# Substitutions in a minibinder against a DUF2513 protein

The target is a DUF2513 domain-containing protein from Haematobacter missouriensis.

Target sequence: MKERRCEAWTCCDSLALPPSLVSRLRWSETMKKDDECFRQLMFELEAGEDWVHYISLDEGDYASEKRYYHALMLADAGALEVSGKHSDHFRIRDQGYTLLAVMRDANAWGKVKAGAKAAGGYGARALLAAAEAYAVARVKQHLGLPLS

Starting binder sequence: QPKPFLFYYYDKKKDEIAVFFYANGKFHNLYAEKKDAKEFIDRFEKKYGVKATKEFDPRAYYRFRAKYYQ

Here is the predicted structure of the unmutated complex.
Amino acid sequence: MKERRCEAWTCCDSLALPPSLVSRLRWSETMKKDDECFRQLMFELEAGEDWVHYISLDEGDYASEKRYYHALMLADAGALEVSGKHSDHFRIRDQGYTLLAVMRDANAWGKVKAGAKAAGGYGARALLAAAEAYAVARVKQHLGLPLS
Amino acid sequence: QPKPFLFYYYDKKKDEIAVFFYANGKFHNLYAEKKDAKEFIDRFEKKYGVKATKEFDPRAYYRFRAKYYQ
């Protein structure tokens, strides 16, 4: 309650909005990044039998908008490839499988989320980068190589 | 450094104007009656020197948001 008002108040001050106008604007929450949405989406795409997955954007459907937004973030990060005339066909890239391997192991996933956060990032790019670093470290350990 | 921008459209279900905009590193959503939305949009355009987009393209909006993780 207080936090939503603080965000709206900041915008109102920045634009020098009259108080009468402010009272008539109905502010709504913007969709936020959700790491578990990334995880569930990747599992869903992996579980499908098709090579390419259709993810529709149904306007006004929050769940559809949330899934589509997160798919695009994964594509921007390089975990998915997006294609089609309407940017609505997705396939998992090699980097996405590295992320999936981390996501399947709850302990690894916890470490990767913490690592991404510690590096100052919360989005798909930071998660993928942390997942790749984790994977490299695991390979080095397996081969008896230094972790530097 | 993305510049401020604003999309808006008429929401038939709510009989209101939906306004989606980006400024100061943050994304914001609001709904308002036509008159109030117009006043808000005019002030936004004046402050940031930009032109609001009348037609909402949700794919373009989410592509932009995905790039900037807000």

No binding measurements enter this account; every structure and effect is predicted.

## F21W and Y62H

The binder's F21 rests against target C11 and W27. Its Y62 contacts target L57, E65, Y68 and Y69, and hydrogen-bonds to E65. I read the pair as a large predicted loss for binding. The mutant has no reliable placement on the target, so either the bulkier tryptophan or the smaller histidine could be responsible.

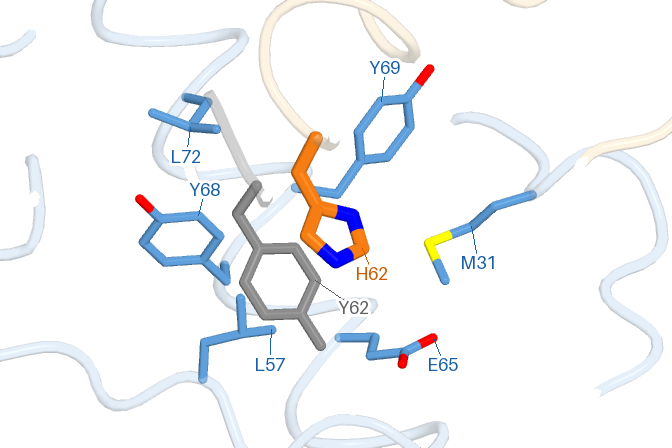
Y62H near target L57, E65, Y68 and Y69, with the old side chain gray, the new one orange and target residues blue. Each close-up shows one of several predicted models, with close polar atoms joined by dashes; the text goes by what most predictions agree on, which may be fewer bonds.

## Y62H and Y69F

Y62H now accompanies a substitution at binder Y69, a loop residue lying against target K33. Carrying both, the binder is predicted to bind worse than the starting design. H62 keeps target L57 and Y68 but loses E65 and Y69, while F69 only grazes the target. Histidine is probably too short to replace tyrosine's hydrogen bond. Since a pose survives here, F21W likely contributed to the previous, larger loss.

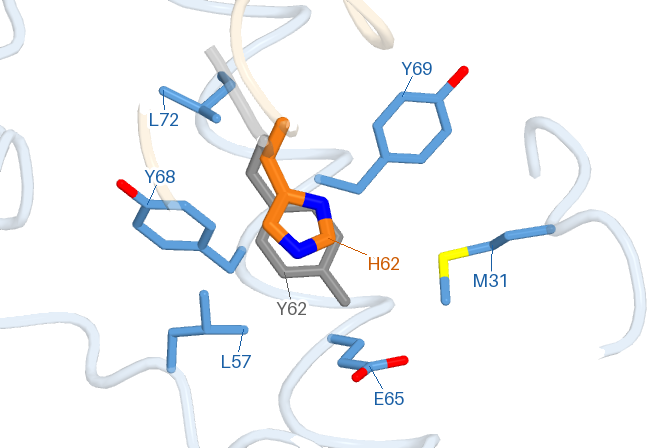
Y62H beside target L57, E65, Y68 and Y69.

## L30M and A32D

On the binder's third strand, L30 sits against target L25 and W27, and A32 brushes target R24 and L25. For this mutant, the interface is predicted to bind far worse. No dependable pose emerges. A flexible methionine may fit the nonpolar patch poorly, or aspartate may bring a charge too close to it.

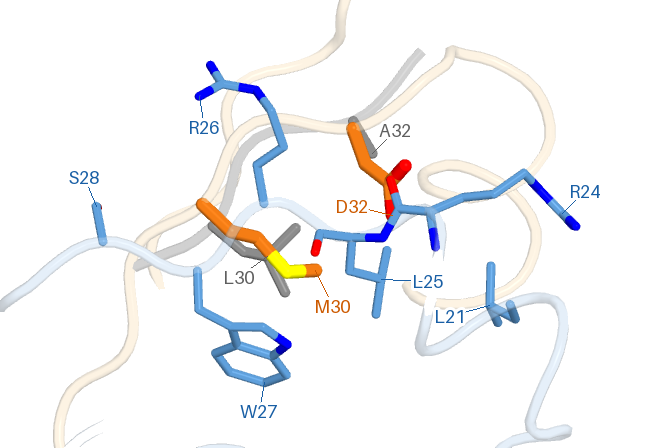
L30M and A32D, laid onto the earlier pose, near target R24, L25 and W27.

## F21L and R43F

Binder F21 contacts target C11 and W27, while R43, in the first helix, lies on target L17 and P18 and hydrogen-bonds to the A16 backbone. The substitutions are predicted to be strongly unfavorable for binding. The binder's new leucine loses both partners. F43 keeps its packing and adds target L21, but cannot donate the hydrogen bond. Either loss could matter.

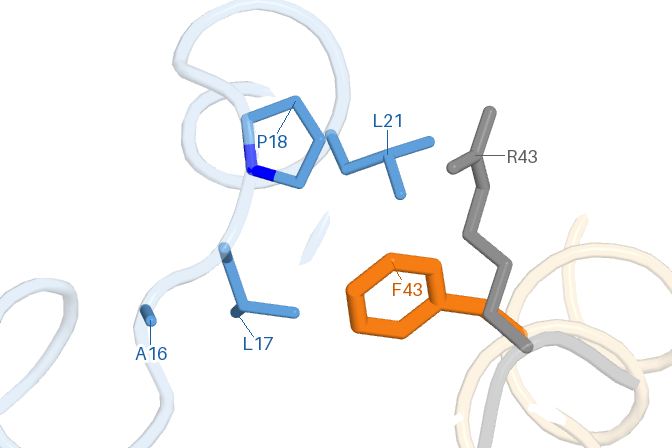
R43F near target A16, L17, P18 and L21, with the old binder laid onto the new pose.

## P58L and Y69F

P58, in the binder's second helix, touches target L57 and E59, and binder Y69 touches target K33. Against the target, this mutant is predicted to perform better than the starting design, and both substitutions are carried forward. L58 additionally reaches target E65, and binder Y9 and Y62 gain contacts with target E59 and M31, respectively. Because F69 makes little contact, leucine's longer reach seems the likelier explanation.

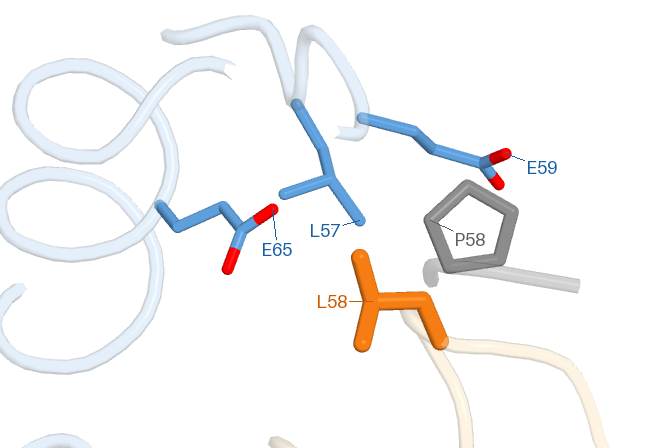
P58L beside target L57, E59 and E65.

## R63K and A66G

In the same helix, R63 contacts target L72 and hydrogen-bonds to target S87, while A66 nestles against target L72 and M73. As I see the prediction, these substitutions are a large loss for binding. The mutant finds no convincing pose. Glycine removes a packing methyl group and tends to destabilize helices, although the shorter lysine may also contribute.

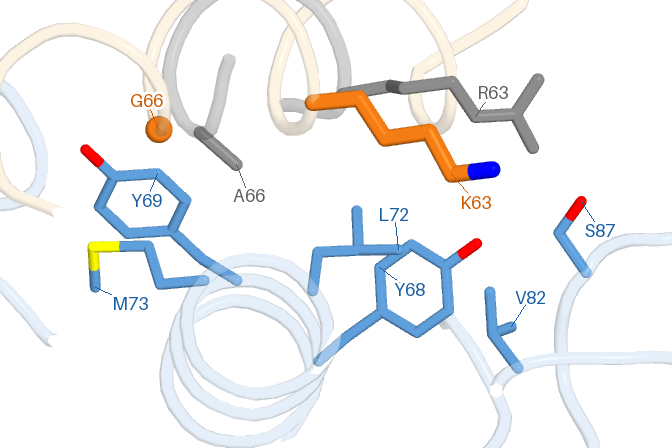
A66G and R63K, laid onto the earlier pose, near target L72, M73 and S87.

## Y9F and F69Y

Y9, on the binder's first strand, leans on target E59, and binder F69 skims target K33 and Y69. With these substitutions, the binder is expected to bind like the best design so far, which is retained. F9 scarcely reaches E59, and the restored tyrosine's backbone hydrogen-bonds to target Y69. Unless the effects cancel, neither hydroxyl matters much here, which supports P58L as the source of the earlier gain.

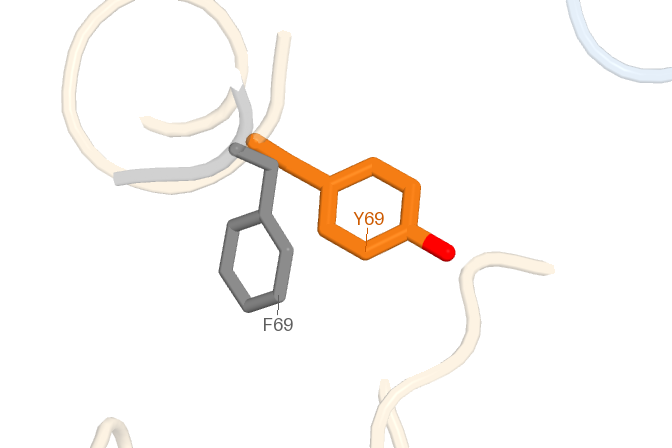
F69Y, with no target residue close enough to be drawn.

## L30A and Y31L

Binder L30 covers target L25 and W27, while Y31 rests on target R26 and pairs with it backbone to backbone. The mutant's interface is predicted to bind far worse. The binder shifts, leaving A30 against target L17 and L31 against target R24. The backbone pairing disappears, as does the salt bridge from binder E16 to R26. Alanine may be too small to anchor the strand.

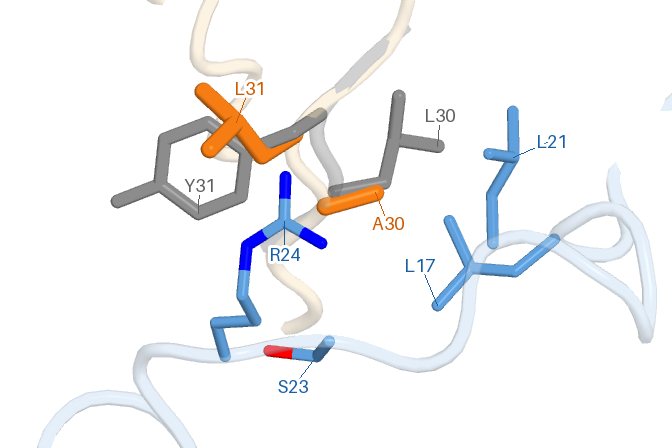
Y31L and L30A near target L17, L21 and R24, with the old binder laid onto the new pose.

## L30D and R63Y

These substitutions replace the binder leucine on target L25 and W27 and the binder arginine contacting target L72 and S87. Together they are predicted to be highly unfavorable for binding. No trustworthy pose remains. Burying aspartate against nonpolar side chains is probably costly, though the tyrosine's share is unknown.

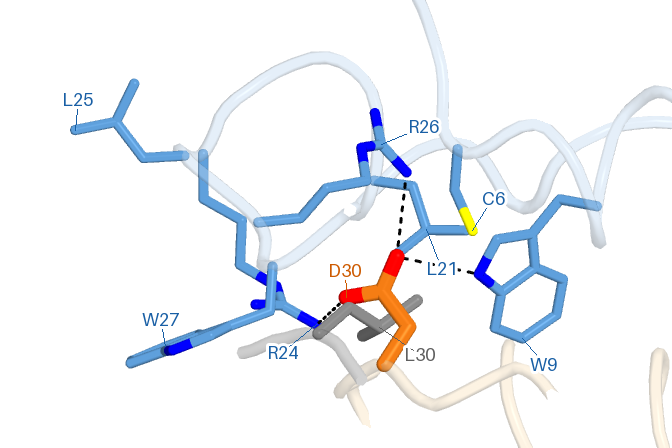
L30D near target L25, R26 and W27.

## D36W and E39A

In the binder's first helix, D36 and E39 both touch target L21, and D36 forms a salt bridge with target R24. The mutant's predicted performance is on par with the best design so far, so it is not adopted. W36 lies against L21 and R24, and A39 still reaches L21. The broad indole ring may make up for the lost salt bridge.

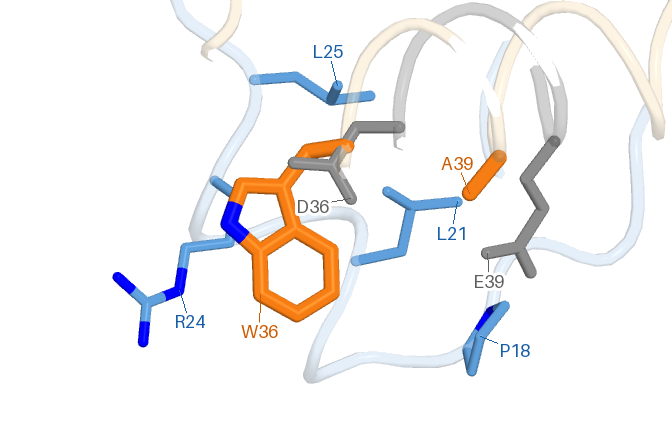
D36W and E39A beside target L21 and R24.

## L30F and L58K

Binder L30 contacts target L25 and W27, and binder L58 contacts target L57, E59 and E65. I take this pair to make no real difference to predicted binding, and neither substitution is kept. F30 preserves both contacts, suggesting that the patch accepts a ring. K58 gives up L57 but forms a salt bridge with E65, plausibly an even trade on this acidic surface.

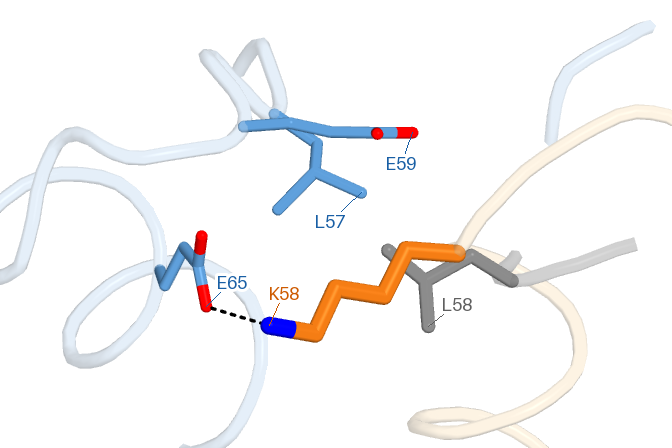
L58K beside target L57, E59 and E65.

## D36N and L58F

Binder D36 contacts target L21 and pairs with the charge of target R24, while binder L58 spans target L57, E59 and E65. Carrying D36N and L58F, the binder is predicted to bind far worse than the best design so far. Its placement becomes uncertain. Phenylalanine may crowd the site, and asparagine loses the charge without offering tryptophan's compensating surface.

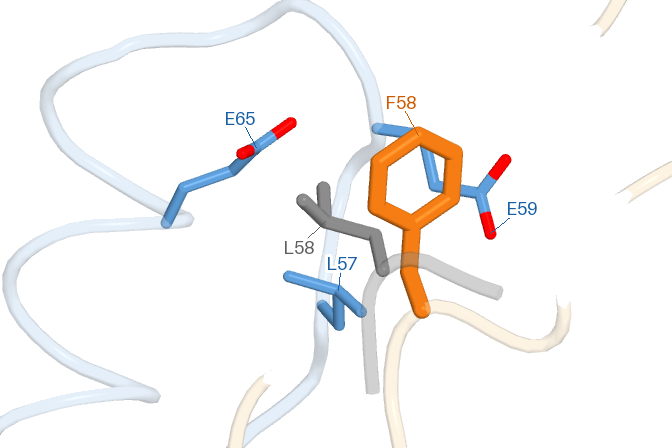
L58F beside target L57, E59 and E65.

## F40M and R63K

F40, in the binder's first helix, fits among target L15, L17, L25 and W27, and binder R63 contacts target L72 and S87. For this mutant, the interface is expected to bind worse. M40 retains only L17, whereas K63 keeps both partners and the hydrogen bond. Poorer filling of the hydrophobic pocket is the likelier cause. The surviving pose also casts suspicion on A66G in the earlier R63K mutant.

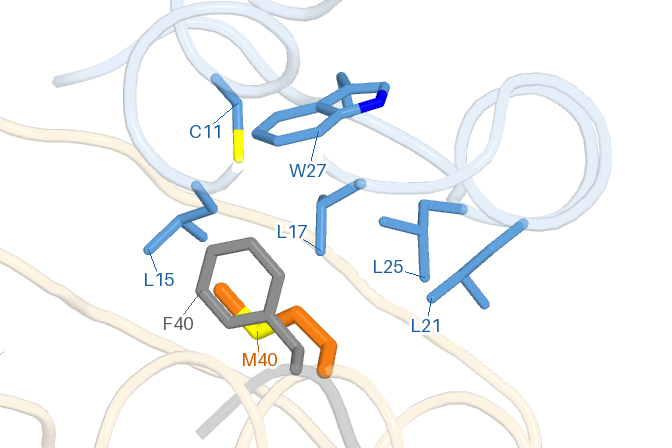
F40M among target L15, L17, L25 and W27.

## L30R and F40K

Binder L30 and F40 share target L25 and W27, with F40 also reaching target L15 and L17. The substitutions are computed to be very unfavorable for binding. The binder moves: R30 has no lasting contact, K40 meets target W9, and binder F21 leaves target C11 and W27. The hydrophobic patch probably cannot accommodate these charges.

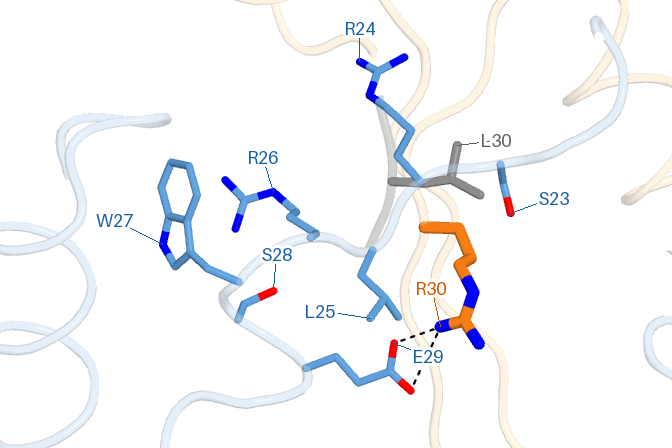
L30R near target L25, R26 and W27.

## D11G and Y31R

D11, in a binder loop, lightly touches target G60, while binder Y31 lies on target R26 and pairs with its backbone. This mutant is predicted to outperform the best design so far, and both substitutions are carried forward. R31 keeps the backbone pairing and adds a salt bridge to target E59, which also gains a hydrogen bond from binder Y9. G11 makes no persistent contact, but removing a negative charge near E59 may help too.

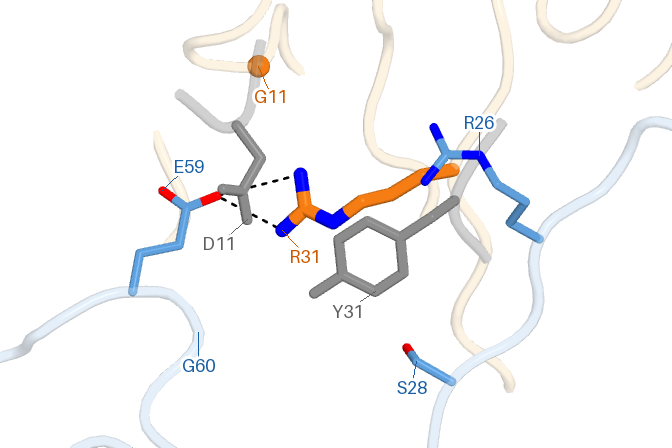
Y31R and D11G near target R26, E59 and G60.

## E39Q and L58I

Binder E39 touches target L21, and binder L58 lies across target L57, E59 and E65. In my reading, the pair is a predicted loss for binding. Q39 keeps its contact, but I58 no longer reaches E65. Isoleucine branches nearer the backbone and may lack the reach shared by leucine and lysine.

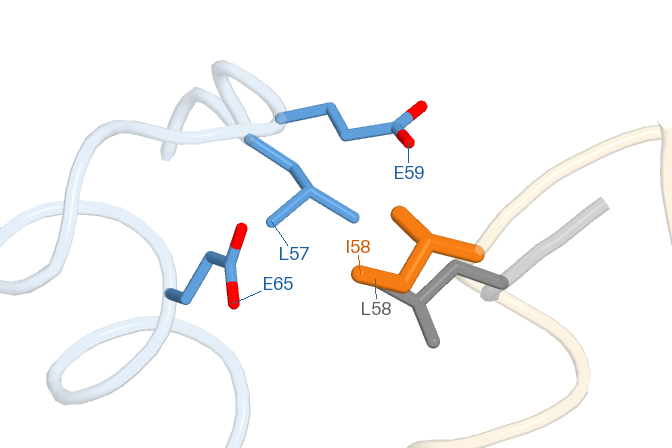
L58I beside target L57, E59 and E65.

## F40Y and R59F

Binder F40 occupies the pocket of target L15, L17, L25 and W27. Binder R59 contacts target L57, Y68 and H86, and hydrogen-bonds to the H86 backbone. With both replaced, the binder is expected to bind far worse than the best design so far. Both new rings keep the packing partners, but F59 loses the hydrogen bond, and Y40 may bury a hydroxyl in nonpolar surroundings.

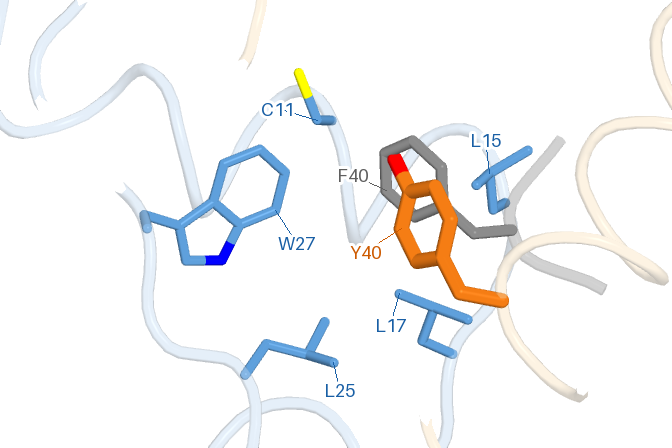
F40Y among target L15, L17, L25 and W27.

## R31K and R65F

Binder R31 pairs with the target R26 backbone and bridges to target E59. Binder R65 packs against target M31 and Y69, hydrogen-bonding to the former's backbone and to the latter. The resulting interface is predicted to bind far worse. K31 keeps the backbone pairing but misses E59, and F65 packs without either hydrogen bond. Arginine's reach and hydrogen-bond donors may matter at both positions.

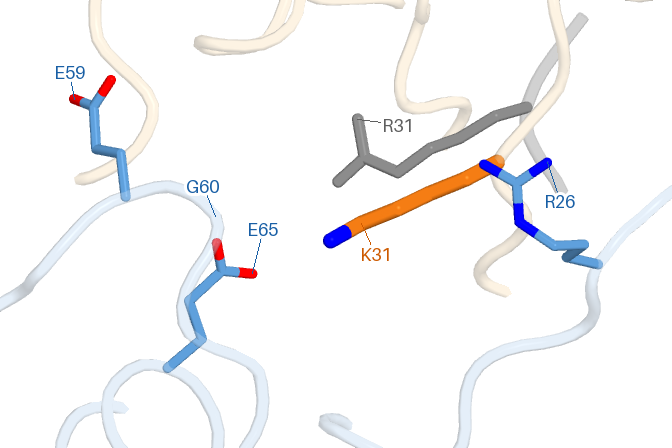
R31K near target R26 and E59.

## H28Q and R31T

On the binder's third strand, H28 rests against target C11 and W27, while R31 engages the target's R26 backbone and E59. These substitutions are predicted to be strongly unfavorable for binding. Q28 trades its partners for target E7, and T31 keeps the backbone pairing without the salt bridge. Losing both ring packing and charge pairing probably explains the decline.

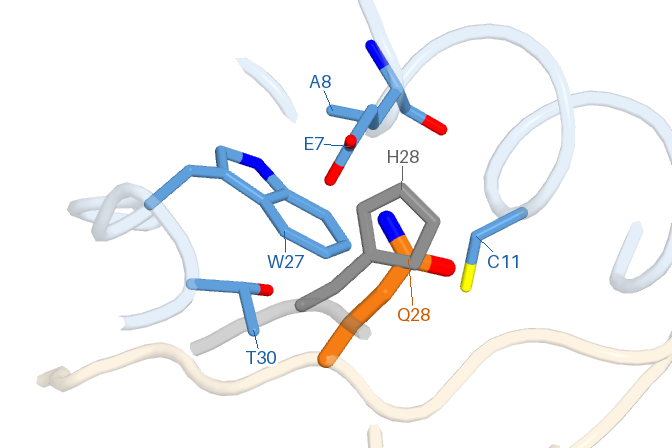
H28Q near target E7, C11 and W27.

## What the target asks of a binder

The best design overall carries D11G, Y31R, P58L and Y69F. It is predicted to bind far better than the starting design, through a confidently modelled interface.

Final binder sequence: QPKPFLFYYYGKKKDEIAVFFYANGKFHNLRAEKKDAKEFIDRFEKKYGVKATKEFDLRAYYRFRAKYFQ

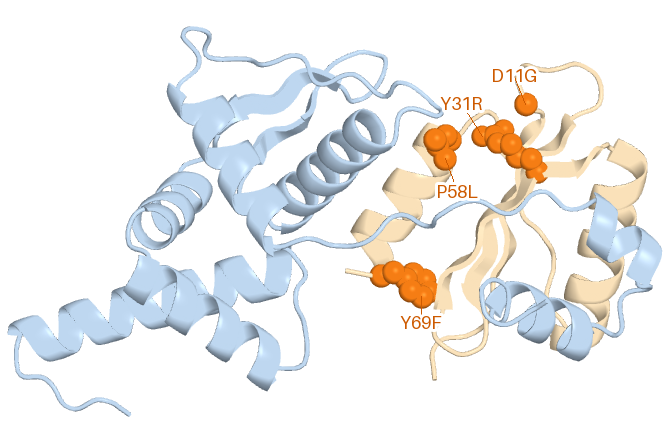
The final complex, with the target pale blue, the binder pale orange and side chains that differ from the start as orange spheres.

Because the substitutions come in pairs, preferences at single positions remain inferences. The predictions favor a binder strand whose residues 29 and 31 pair with the backbone of target S28 and R26, flanked by side chains covering the hydrophobic surface around target L25 and W27. That means phenylalanine at binder positions 21 and 40, leucine or phenylalanine at 30, and histidine at 28.

Near the acidic target residues E59 and E65, the predictions favor arginine at binder position 31, leucine or lysine at 58, and tyrosine at 62. They also favor keeping alanine at 66 against target L72 and M73, and the arginines at 43, 59 and 65 that hydrogen-bond to the target backbone. Binder positions 9, 39 and 69 appear more tolerant, and 36 accepts tryptophan.

The changes to avoid, on these predictions, are charged or polar groups in the hydrophobic patch, smaller side chains that leave it uncovered, glycine in the second helix, and aromatic rings in place of hydrogen-bonding arginines.